# Design review: a helical minibinder against a Bacillota AAA family ATPase

Target, an AAA family ATPase from Bacillota (possibly a single domain of it): MQQDPLIVIVGVCASGKTTLGNGLRNLGYRVRTFAQEHSVSRRLWQYLHPDVLVFLECSYETIRKRRRAFWGVERYRRQLNWLEDAREQADLIVRTDGFSPEQLVQYVHRRLAELGIGRQEDGSQAS

Starting binder, 74 residues: SNELVREIIDLLVEILFDNPNLSKEQRQEIREVIRFLERNIGSFDQETKEFAENYIIVIKGMLQEQDEREAAAQ

Co-folded model of the target and the binder:
Amino acid sequence: MQQDPLIVIVGVCASGKTTLGNGLRNLGYRVRTFAQEHSVSRRLWQYLHPDVLVFLECSYETIRKRRRAFWGVERYRRQLNWLEDAREQADLIVRTDGFSPEQLVQYVHRRLAELGIGRQEDGSQAS
Amino acid sequence: SNELVREIIDLLVEILFDNPNLSKEQRQEIREVIRFLERNIGSFDQETKEFAENYIIVIKGMLQEQDEREAAAQ
């Protein structure tokens, strides 16, 4: 049996990676979140061999609200620099600023469906 | 602690990034640290567990890449 495509989610700290990852897993997707923003080595996500790379964007202003902004804007810009290659190679770029957690998950689910990305479904037969 | 796990992982990545041609002994030492993390991963909170699991895969890939590079150079 062929394994479903692997989705890897990257983005700045507090951009919504964990929320999206959990939501997509609950929908049956094969997903890993990866903290690429932690590393000067800009291509670490490639070692996970993603079939789909999802990049989450989030403004510094929104991150400050989410985490009480104990990180300065220079750290945010440094994370963006370390994410540059991932953004360039992403199959899907999503700005999370305006989404509730549920809205983000449903939006990305629709975009993955449009791309033909398979998932584990209990609903292929009556259960 | 969960912060200590993150610090260990950050250090391993930094070592591998700064030293693209570690010795075989040094690579084995890193693998022993990874094994320690893997044995203890059940005690981490869920966020730290996910962070560590994914970074361990990456670190193993970086080590494998160095193994292959060393073999090709001999």
């Amino acid at each position: 049996m062929q394994q479903d495509p692997l989705i890897v989610i990257v983005g700045v700290c507090a951009s919504g990676k964990t929320t999206l990852g959990n939501g997509l897993r609950n929908l049956g997707y094969r997903v890993r979140t990866f903290a690429q923003e932690h590393s000067v080595s800009r291509r670490l996500w490639q070692y996970l061999h993603p079939d789909v790379l999802v990049f989450l964007e989030c403004s510094y202003e929104t991150i400050r609200k989410r985490r009480r902004a104990f990180w300065g804007v220079e750290r945010y810009r440094r994370q963006l620099n370390w994410l540059e290659d991932a953004r360039e190679q992403a199959d899907l770029i999503v700005r999370t600023d305006g989404f509730s957690p549920e809205q983000l998950v449903q939006y990305v689910h629709r975009r993955l469906a449009e791309l033909g990305i398979g998932r584990q479904e209990d609903g292929s037969q009556a259960s | 602690s969960n912060e200590l796990v993150r610090e260990i992982i950050d250090l391993l990545v930094e070592i591998l990034f700064d030293n693209p041609n570690l010795s075989k002994e040094q690579r084995q030492e890193i693998r022993e640290v990874i094994r320690f993390l893997e044995r203890n991963i059940g005690s981490f909170d869920q966020e730290t567990k996910e962070f560590a699991e994914n970074y361990i895969i990456v670190i193993k890939g970086m080590l494998q890449e160095q193994d292959e590079r060393e073999a090709a150079a001999q």

The site on the target runs from a strand carrying R32 and T33 through loop residues F34, A35, S39, V40 and S41, with N22, R25, Q36, H38, L44, Y47 and L48 contributed by helices. The binder meets it mainly with helix 3, from E50 beside target R25 to E65 against target Y47. Binder helix 1 adds V13 and F17.

Every structure and binding effect described here is computed, and none has been measured.

## Round 1: V13H

Binder V13, on helix 1, rests against target L44 and is replaced by histidine. The edit is predicted to impair binding severely, so the starting design stays.

The variant cannot be placed on the target with any confidence, which leaves its contacts unknown. A plausible reading is that a larger, polar ring fits poorly where a small hydrophobic side chain meets a leucine.

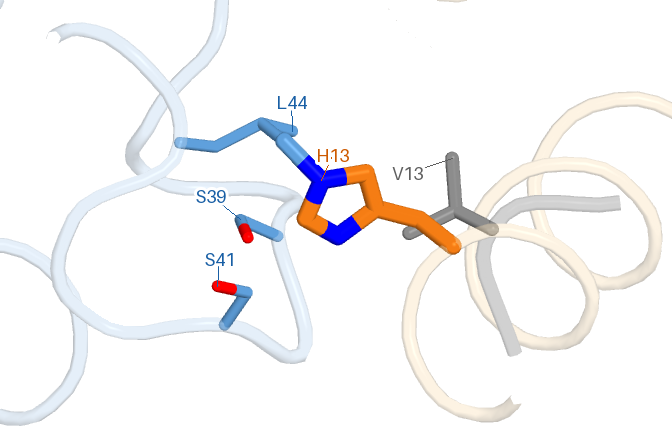
V13H with target S39, S41 and L44; the old side chain is gray, the new one orange and the target residues blue. Each close-up shows one of several predicted models, with close polar atoms joined by dashes; the text goes by what most predictions agree on, which may be fewer bonds.

## Round 2: R6Q

Glutamine replaces binder R6, a helix 1 residue with no lasting contact with the target. The modelled interface improves, and R6Q is carried forward.

Q6 only grazes target H38, while binder E50 gains side-chain packing against target T33. Removing a long, charged side chain from the rim may let the binder settle better, though such small contact changes offer little explanation.

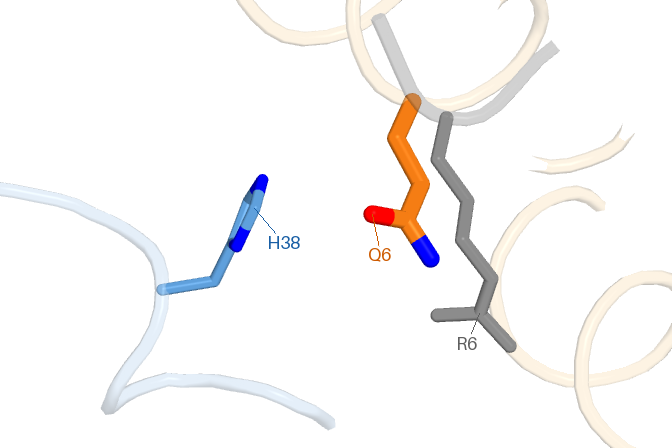
R6Q shown with target H38.

## Round 3: D18F + E65D

Binder D18, on helix 1, has no regular partner on the target and becomes phenylalanine. Binder E65, on helix 3, lies against target Y47 and hydrogen-bonds to it; it shortens to aspartate. The pair is computed to be favorable, and both edits are kept.

D65 preserves both interactions with Y47, F18 finds no consistent contact in this model, and binder D10 loosens its contact with target H38. A shorter acid might hold the same hydrogen bond at less cost in flexibility, but the contacts do not explain the gain and neither edit can be credited alone.

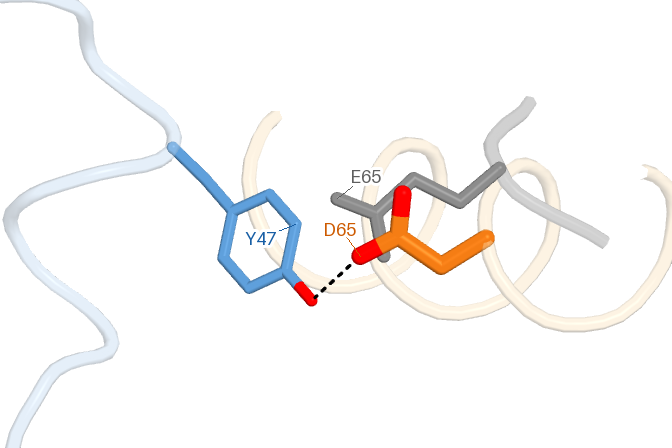
E65D shown with target Y47.

## Round 4: D10Y + Y55L

On helix 1, binder D10 just brushes target H38 and becomes tyrosine. On helix 3, leucine replaces binder Y55, which sits against target F34, A35 and L44 and hydrogen-bonds to the A35 backbone. This variant is predicted to bind far worse, and neither edit is retained.

Y10 does lie against H38, but binder F51 loses its own contact there, and L55 reaches only F34. Leucine has neither the length nor the hydroxyl of tyrosine, so position 55 is the likelier source of the damage, although this round does not separate the two.

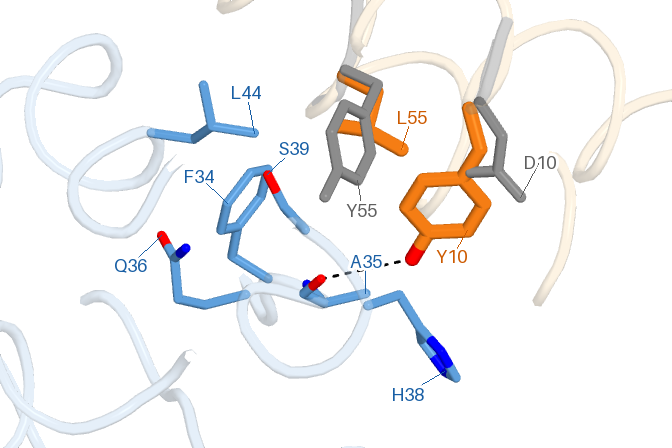
Y55L and D10Y among target F34, A35, Q36, H38, S39 and L44.

## Round 5: D10M

Binder D10, with its glancing contact to target H38, now changes alone to methionine. The edit is predicted to improve binding and joins the best design so far.

M10 lies across target H38 and S39. A flexible, uncharged side chain can probably follow this surface more closely than a short carboxylate, which is costly to shield from water.

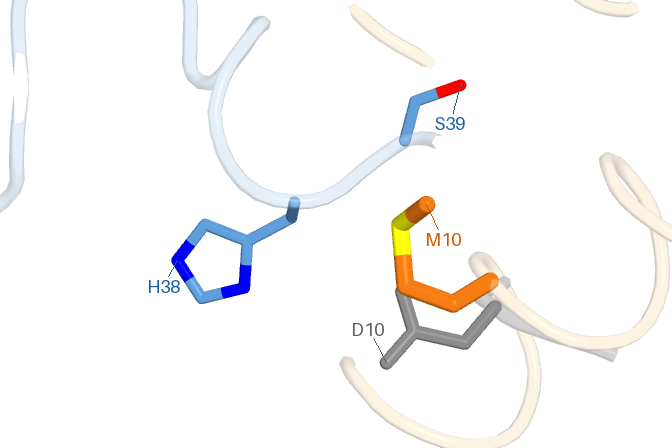
D10M beside target H38 and S39.

## Round 6: E50R + N54D

Both edits fall on helix 3. Binder E50, which becomes arginine, forms a salt bridge with target R25 and sits against T33, hydrogen-bonding to its side chain and backbone. Binder N54, which becomes aspartate, touches target R32 and F34 and hydrogen-bonds to R32 and the T33 backbone. The modelled interface deteriorates, and the pair is dropped.

D54 gains a salt bridge with R32 and still meets F34, but R50 puts a positive charge near R25, and the hydrogen bonds to T33 disappear. Elsewhere, binder V13 gains contact with target L44, and binder F18 loses a contact it had picked up with target V40. Charge repulsion and the lost hydrogen bonds may together outweigh the new salt bridge.

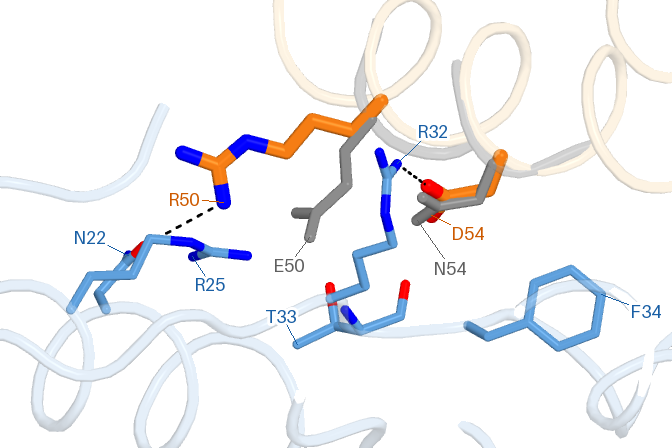
N54D and E50R with target N22, R25, R32, T33 and F34.

## Round 7: N54A

Alanine replaces binder N54, removing the amide that bonds to target R32 and the T33 backbone next to F34. The change is computed to be unfavorable, so N54 remains in the best design so far.

A54 makes only nonpolar contacts, with target F34 and L48. Binder E14 gains target V40, but binder M10 slips from S39, Y55 leaves L44, and E50 loses its bond to the T33 backbone. In this sequence, the new packing apparently fails to repay what is lost.

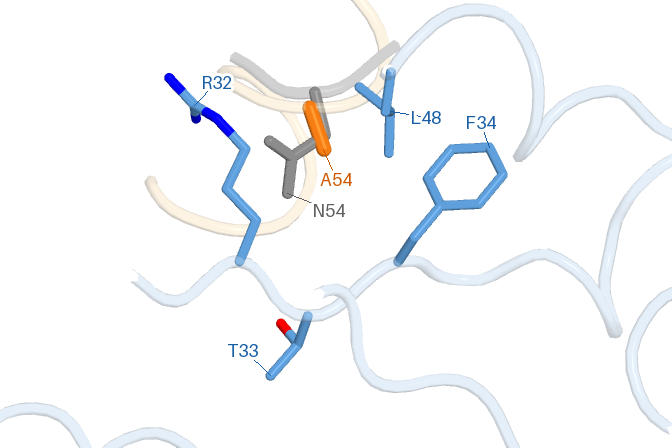
N54A with target R32, T33, F34 and L48.

## Round 8: F17V + Q28E + K49R

Binder F17, which covers target V40 and S41 from helix 1, shrinks to valine. Binder Q28 on helix 2 becomes glutamate and K49 on helix 3 becomes arginine; neither original residue engages the target consistently. Predicted binding is essentially unchanged, and the edits are not adopted.

V17 keeps both V40 and S41, while E28 and R49 stay out of the interface. Binder E14 gains target V40, and binder Y55 loses target L44. Unless the edits offset one another, a small hydrophobic side chain seems to serve at position 17 about as well as a phenyl ring.

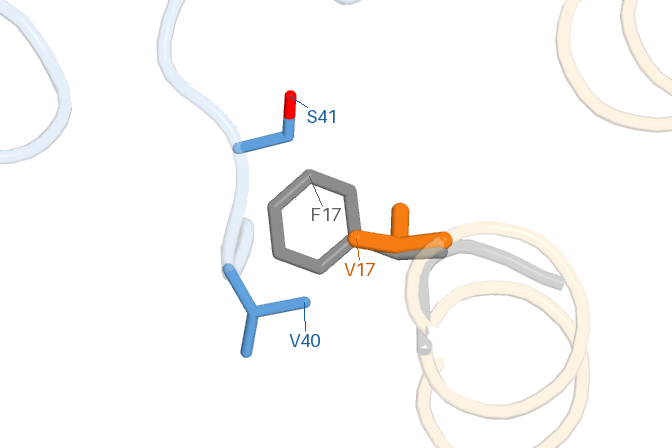
F17V beside target V40 and S41.

## Round 9: Y55M

Methionine takes the place of binder Y55, which contacts target F34, A35 and L44 and bonds to the A35 backbone. The modelled interface deteriorates sharply, and tyrosine stays.

M55 retains only F34. The losses also spread, as binder M10, F18 and V58 part from target H38, V40 and L48, respectively. This single edit suggests that hydrophobicity is insufficient here, and that the rigid ring and its hydroxyl help position the whole binder.

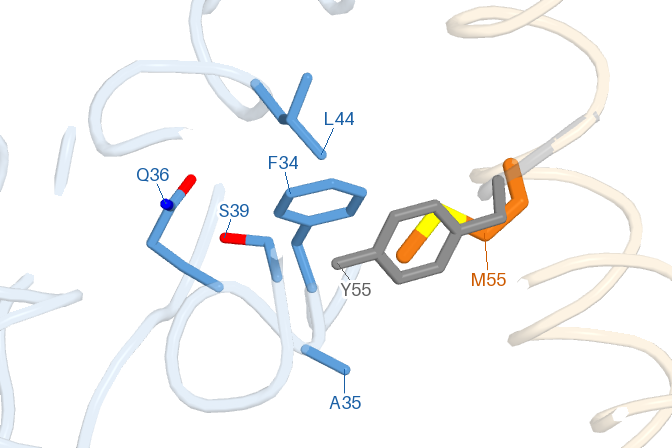
Y55M among target F34, A35, Q36, S39 and L44.

## Round 10: Q64R

Binder Q64, on helix 3 but without a persistent target contact, becomes arginine. The edit is computed to be neutral and is left behind.

R64 finds no partner either. The position probably faces solvent, where either polar side chain is comfortable.

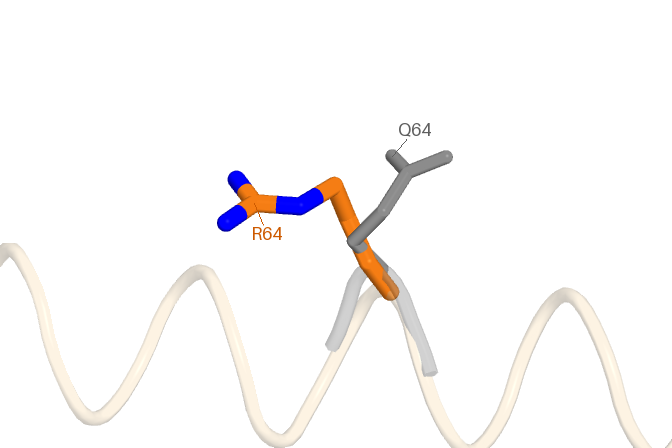
Q64R, with no target residue near enough to be drawn.

## Round 11: E14K + F17V + N54A

Binder E14, on helix 1, has no stable target contact in the best design so far and becomes lysine. Binder F17, against target V40 and S41, becomes valine, and binder N54, engaged with target R32, T33 and F34, becomes alanine. The combination is predicted to bind better, and all three edits are carried forward.

K14 now rests on V40, V17 holds V40 and S41, and A54 sits against R32 and F34. As in round 7, binder M10 loses target S39, Y55 loses L44, and E50 loses the T33 backbone.

Since N54A alone is computed to be unfavorable and F17V belongs to a neutral set, E14K is a natural candidate for the gain, perhaps through its long aliphatic stem meeting V40. It is not tested alone, however, and the edits may depend on one another.

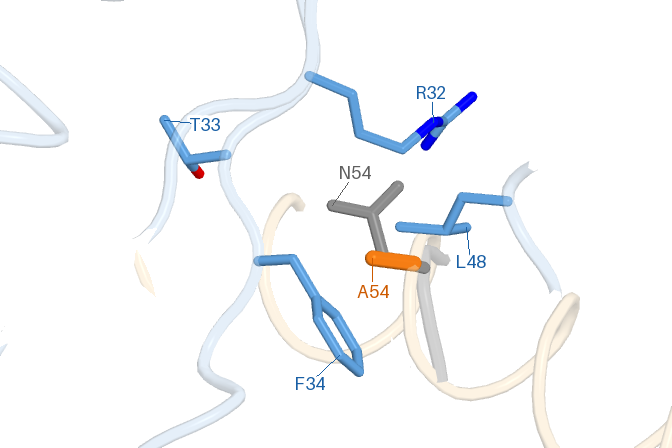
N54A in the triple edit, with target R32, T33, F34 and L48.

## Round 12: V17Y

Binder V17, in contact with target V40 and S41, becomes tyrosine. The edit is computed to be strongly unfavorable, and valine is kept.

Y17 touches the same residues, so the contacts do not account for the drop. Size alone is a weak explanation, given that earlier designs accommodate phenylalanine. The hydroxyl may be poorly satisfied here, or a ring may fit less well after the round 11 edits.

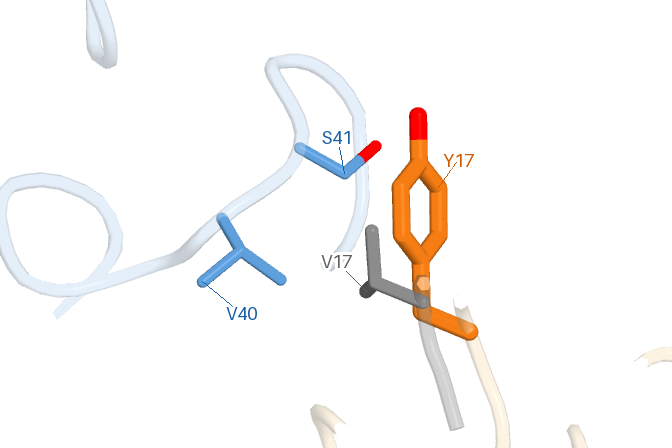
V17Y beside target V40 and S41.

## Round 13: V17H

Histidine is tried in place of binder V17, again facing target V40 and S41. This design is predicted to bind worse, though by less than the tyrosine variant, and V17 stays.

The partners are once more unchanged. Taken together, the variants suggest that this position prefers a wholly nonpolar side chain, possibly because a polar group next to V40 gives up water without gaining a hydrogen bond.

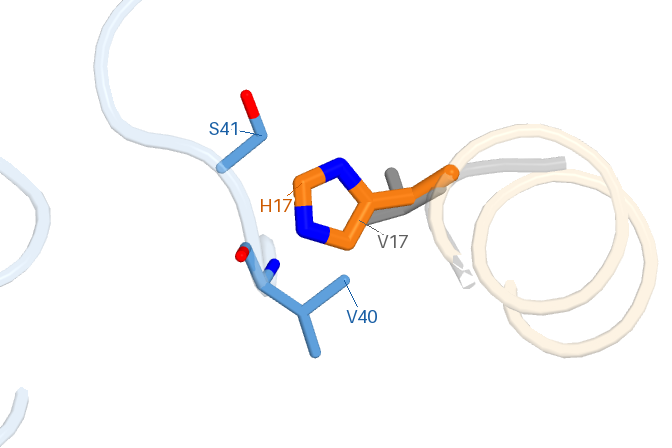
V17H beside target V40 and S41.

## Round 14: E50S

Serine replaces binder E50, which has a salt bridge to target R25 and a hydrogen bond to target T33. Predicted binding holds about level, and the best design so far keeps E50.

S50 loses both interactions and only skims T33. They evidently add little net benefit in the model, perhaps because water competes well for exposed polar groups. The round 6 result is therefore more plausibly due to the introduced arginine, the aspartate at 54, or both, than to the missing glutamate.

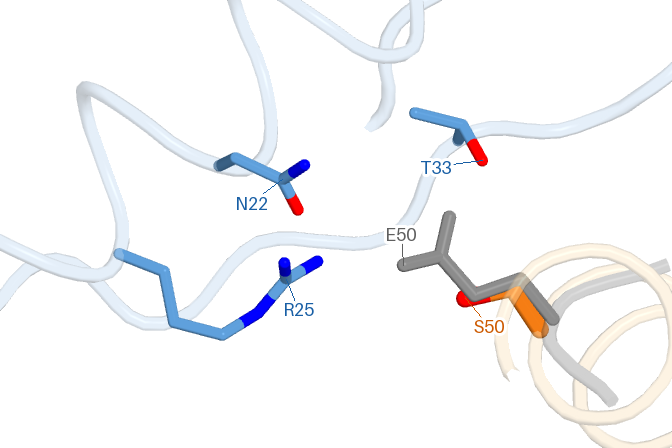
E50S with target N22, R25 and T33.

## Round 15: N21H + A54D + D65E

Binder N21, a loop residue with no regular target contact, becomes histidine. Binder A54, against target R32 and F34, becomes aspartate, and binder D65, bonded to and resting on target Y47, returns to glutamate. Together they are predicted to impair binding greatly, and none is kept.

H21 stays clear of the target, and E65 keeps the Y47 interactions. D54 forms a salt bridge with R32 and touches F34, while binder E50 loses its hydrogen bond to target T33. Both variants containing D54 fare poorly, which hints that a carboxylate beside F34 costs more than the salt bridge returns, but neither isolates it.

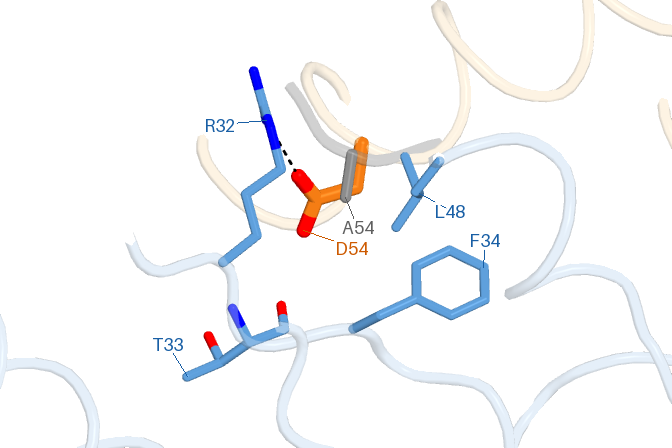
A54D with target R32, T33, F34 and L48.

## Round 16: Y55R

Binder Y55, now lying against target F34 and A35 and still bonded to the A35 backbone, becomes arginine. The result is predicted to bind much worse, and the edit is discarded.

R55 meets only F34; binder F51 also loses target A35, and binder A54 loses target R32. Arginine is long and can donate hydrogen bonds, yet like leucine and methionine it misses A35. The particular geometry of tyrosine appears to matter.

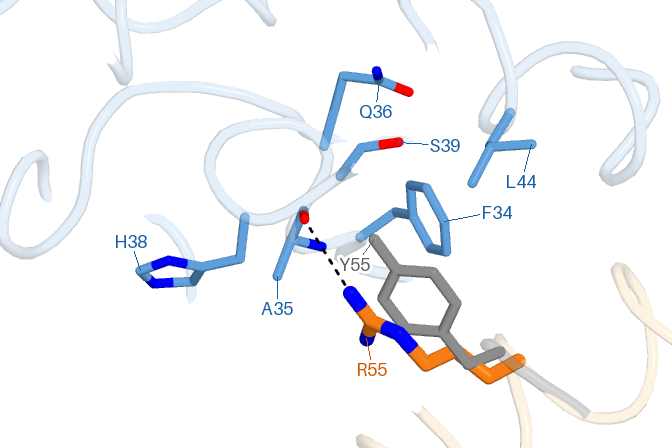
Y55R among target F34, A35, Q36, H38, S39 and L44.

## The final design and what the target wants

The best design overall comes from round 11 and carries R6Q + D10M + E14K + F17V + D18F + N54A + E65D. It is predicted to bind far better than the start, with a confidently modelled interface.

Final binder: SNELVQEIIMLLVKILVFNPNLSKEQRQEIREVIRFLERNIGSFDQETKEFAEAYIIVIKGMLQDQDEREAAAQ

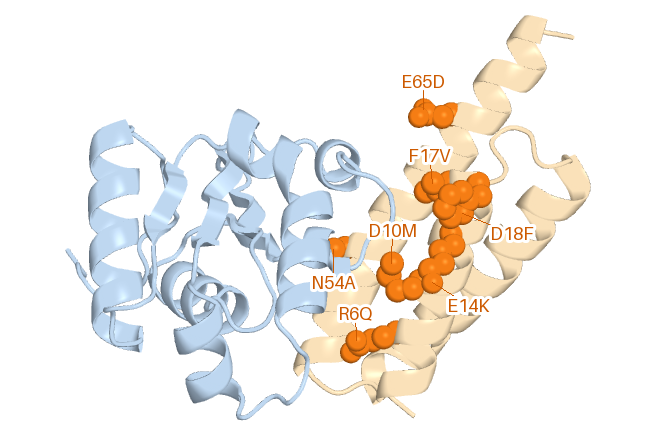
The whole final complex, with the target pale blue, the binder pale orange and the side chains that differ from the start as orange spheres.

The predictions favor a largely hydrophobic helix 3 face built around binder Y55, whose ring meets target F34 and A35 and whose hydroxyl reaches the A35 backbone. Around it, binder F51, I57, V58 and M62 cover target F34, A35, L44, Y47 and L48, although these positions are untested. An acid at binder position 65 hydrogen-bonds to target Y47, while the salt bridge from position 50 appears dispensable. Alanine at 54 is favored only in company with K14 and V17.

On binder helix 1, the predictions favor glutamine at 6, methionine at 10, valine at 13 and a nonpolar residue at 17, with K14 and F18 joining it around target V40. They argue against replacing Y55, against histidine at 13 and against polar rings at 17. More tentatively, they disfavor aspartate at 54 and a positive charge facing target R25.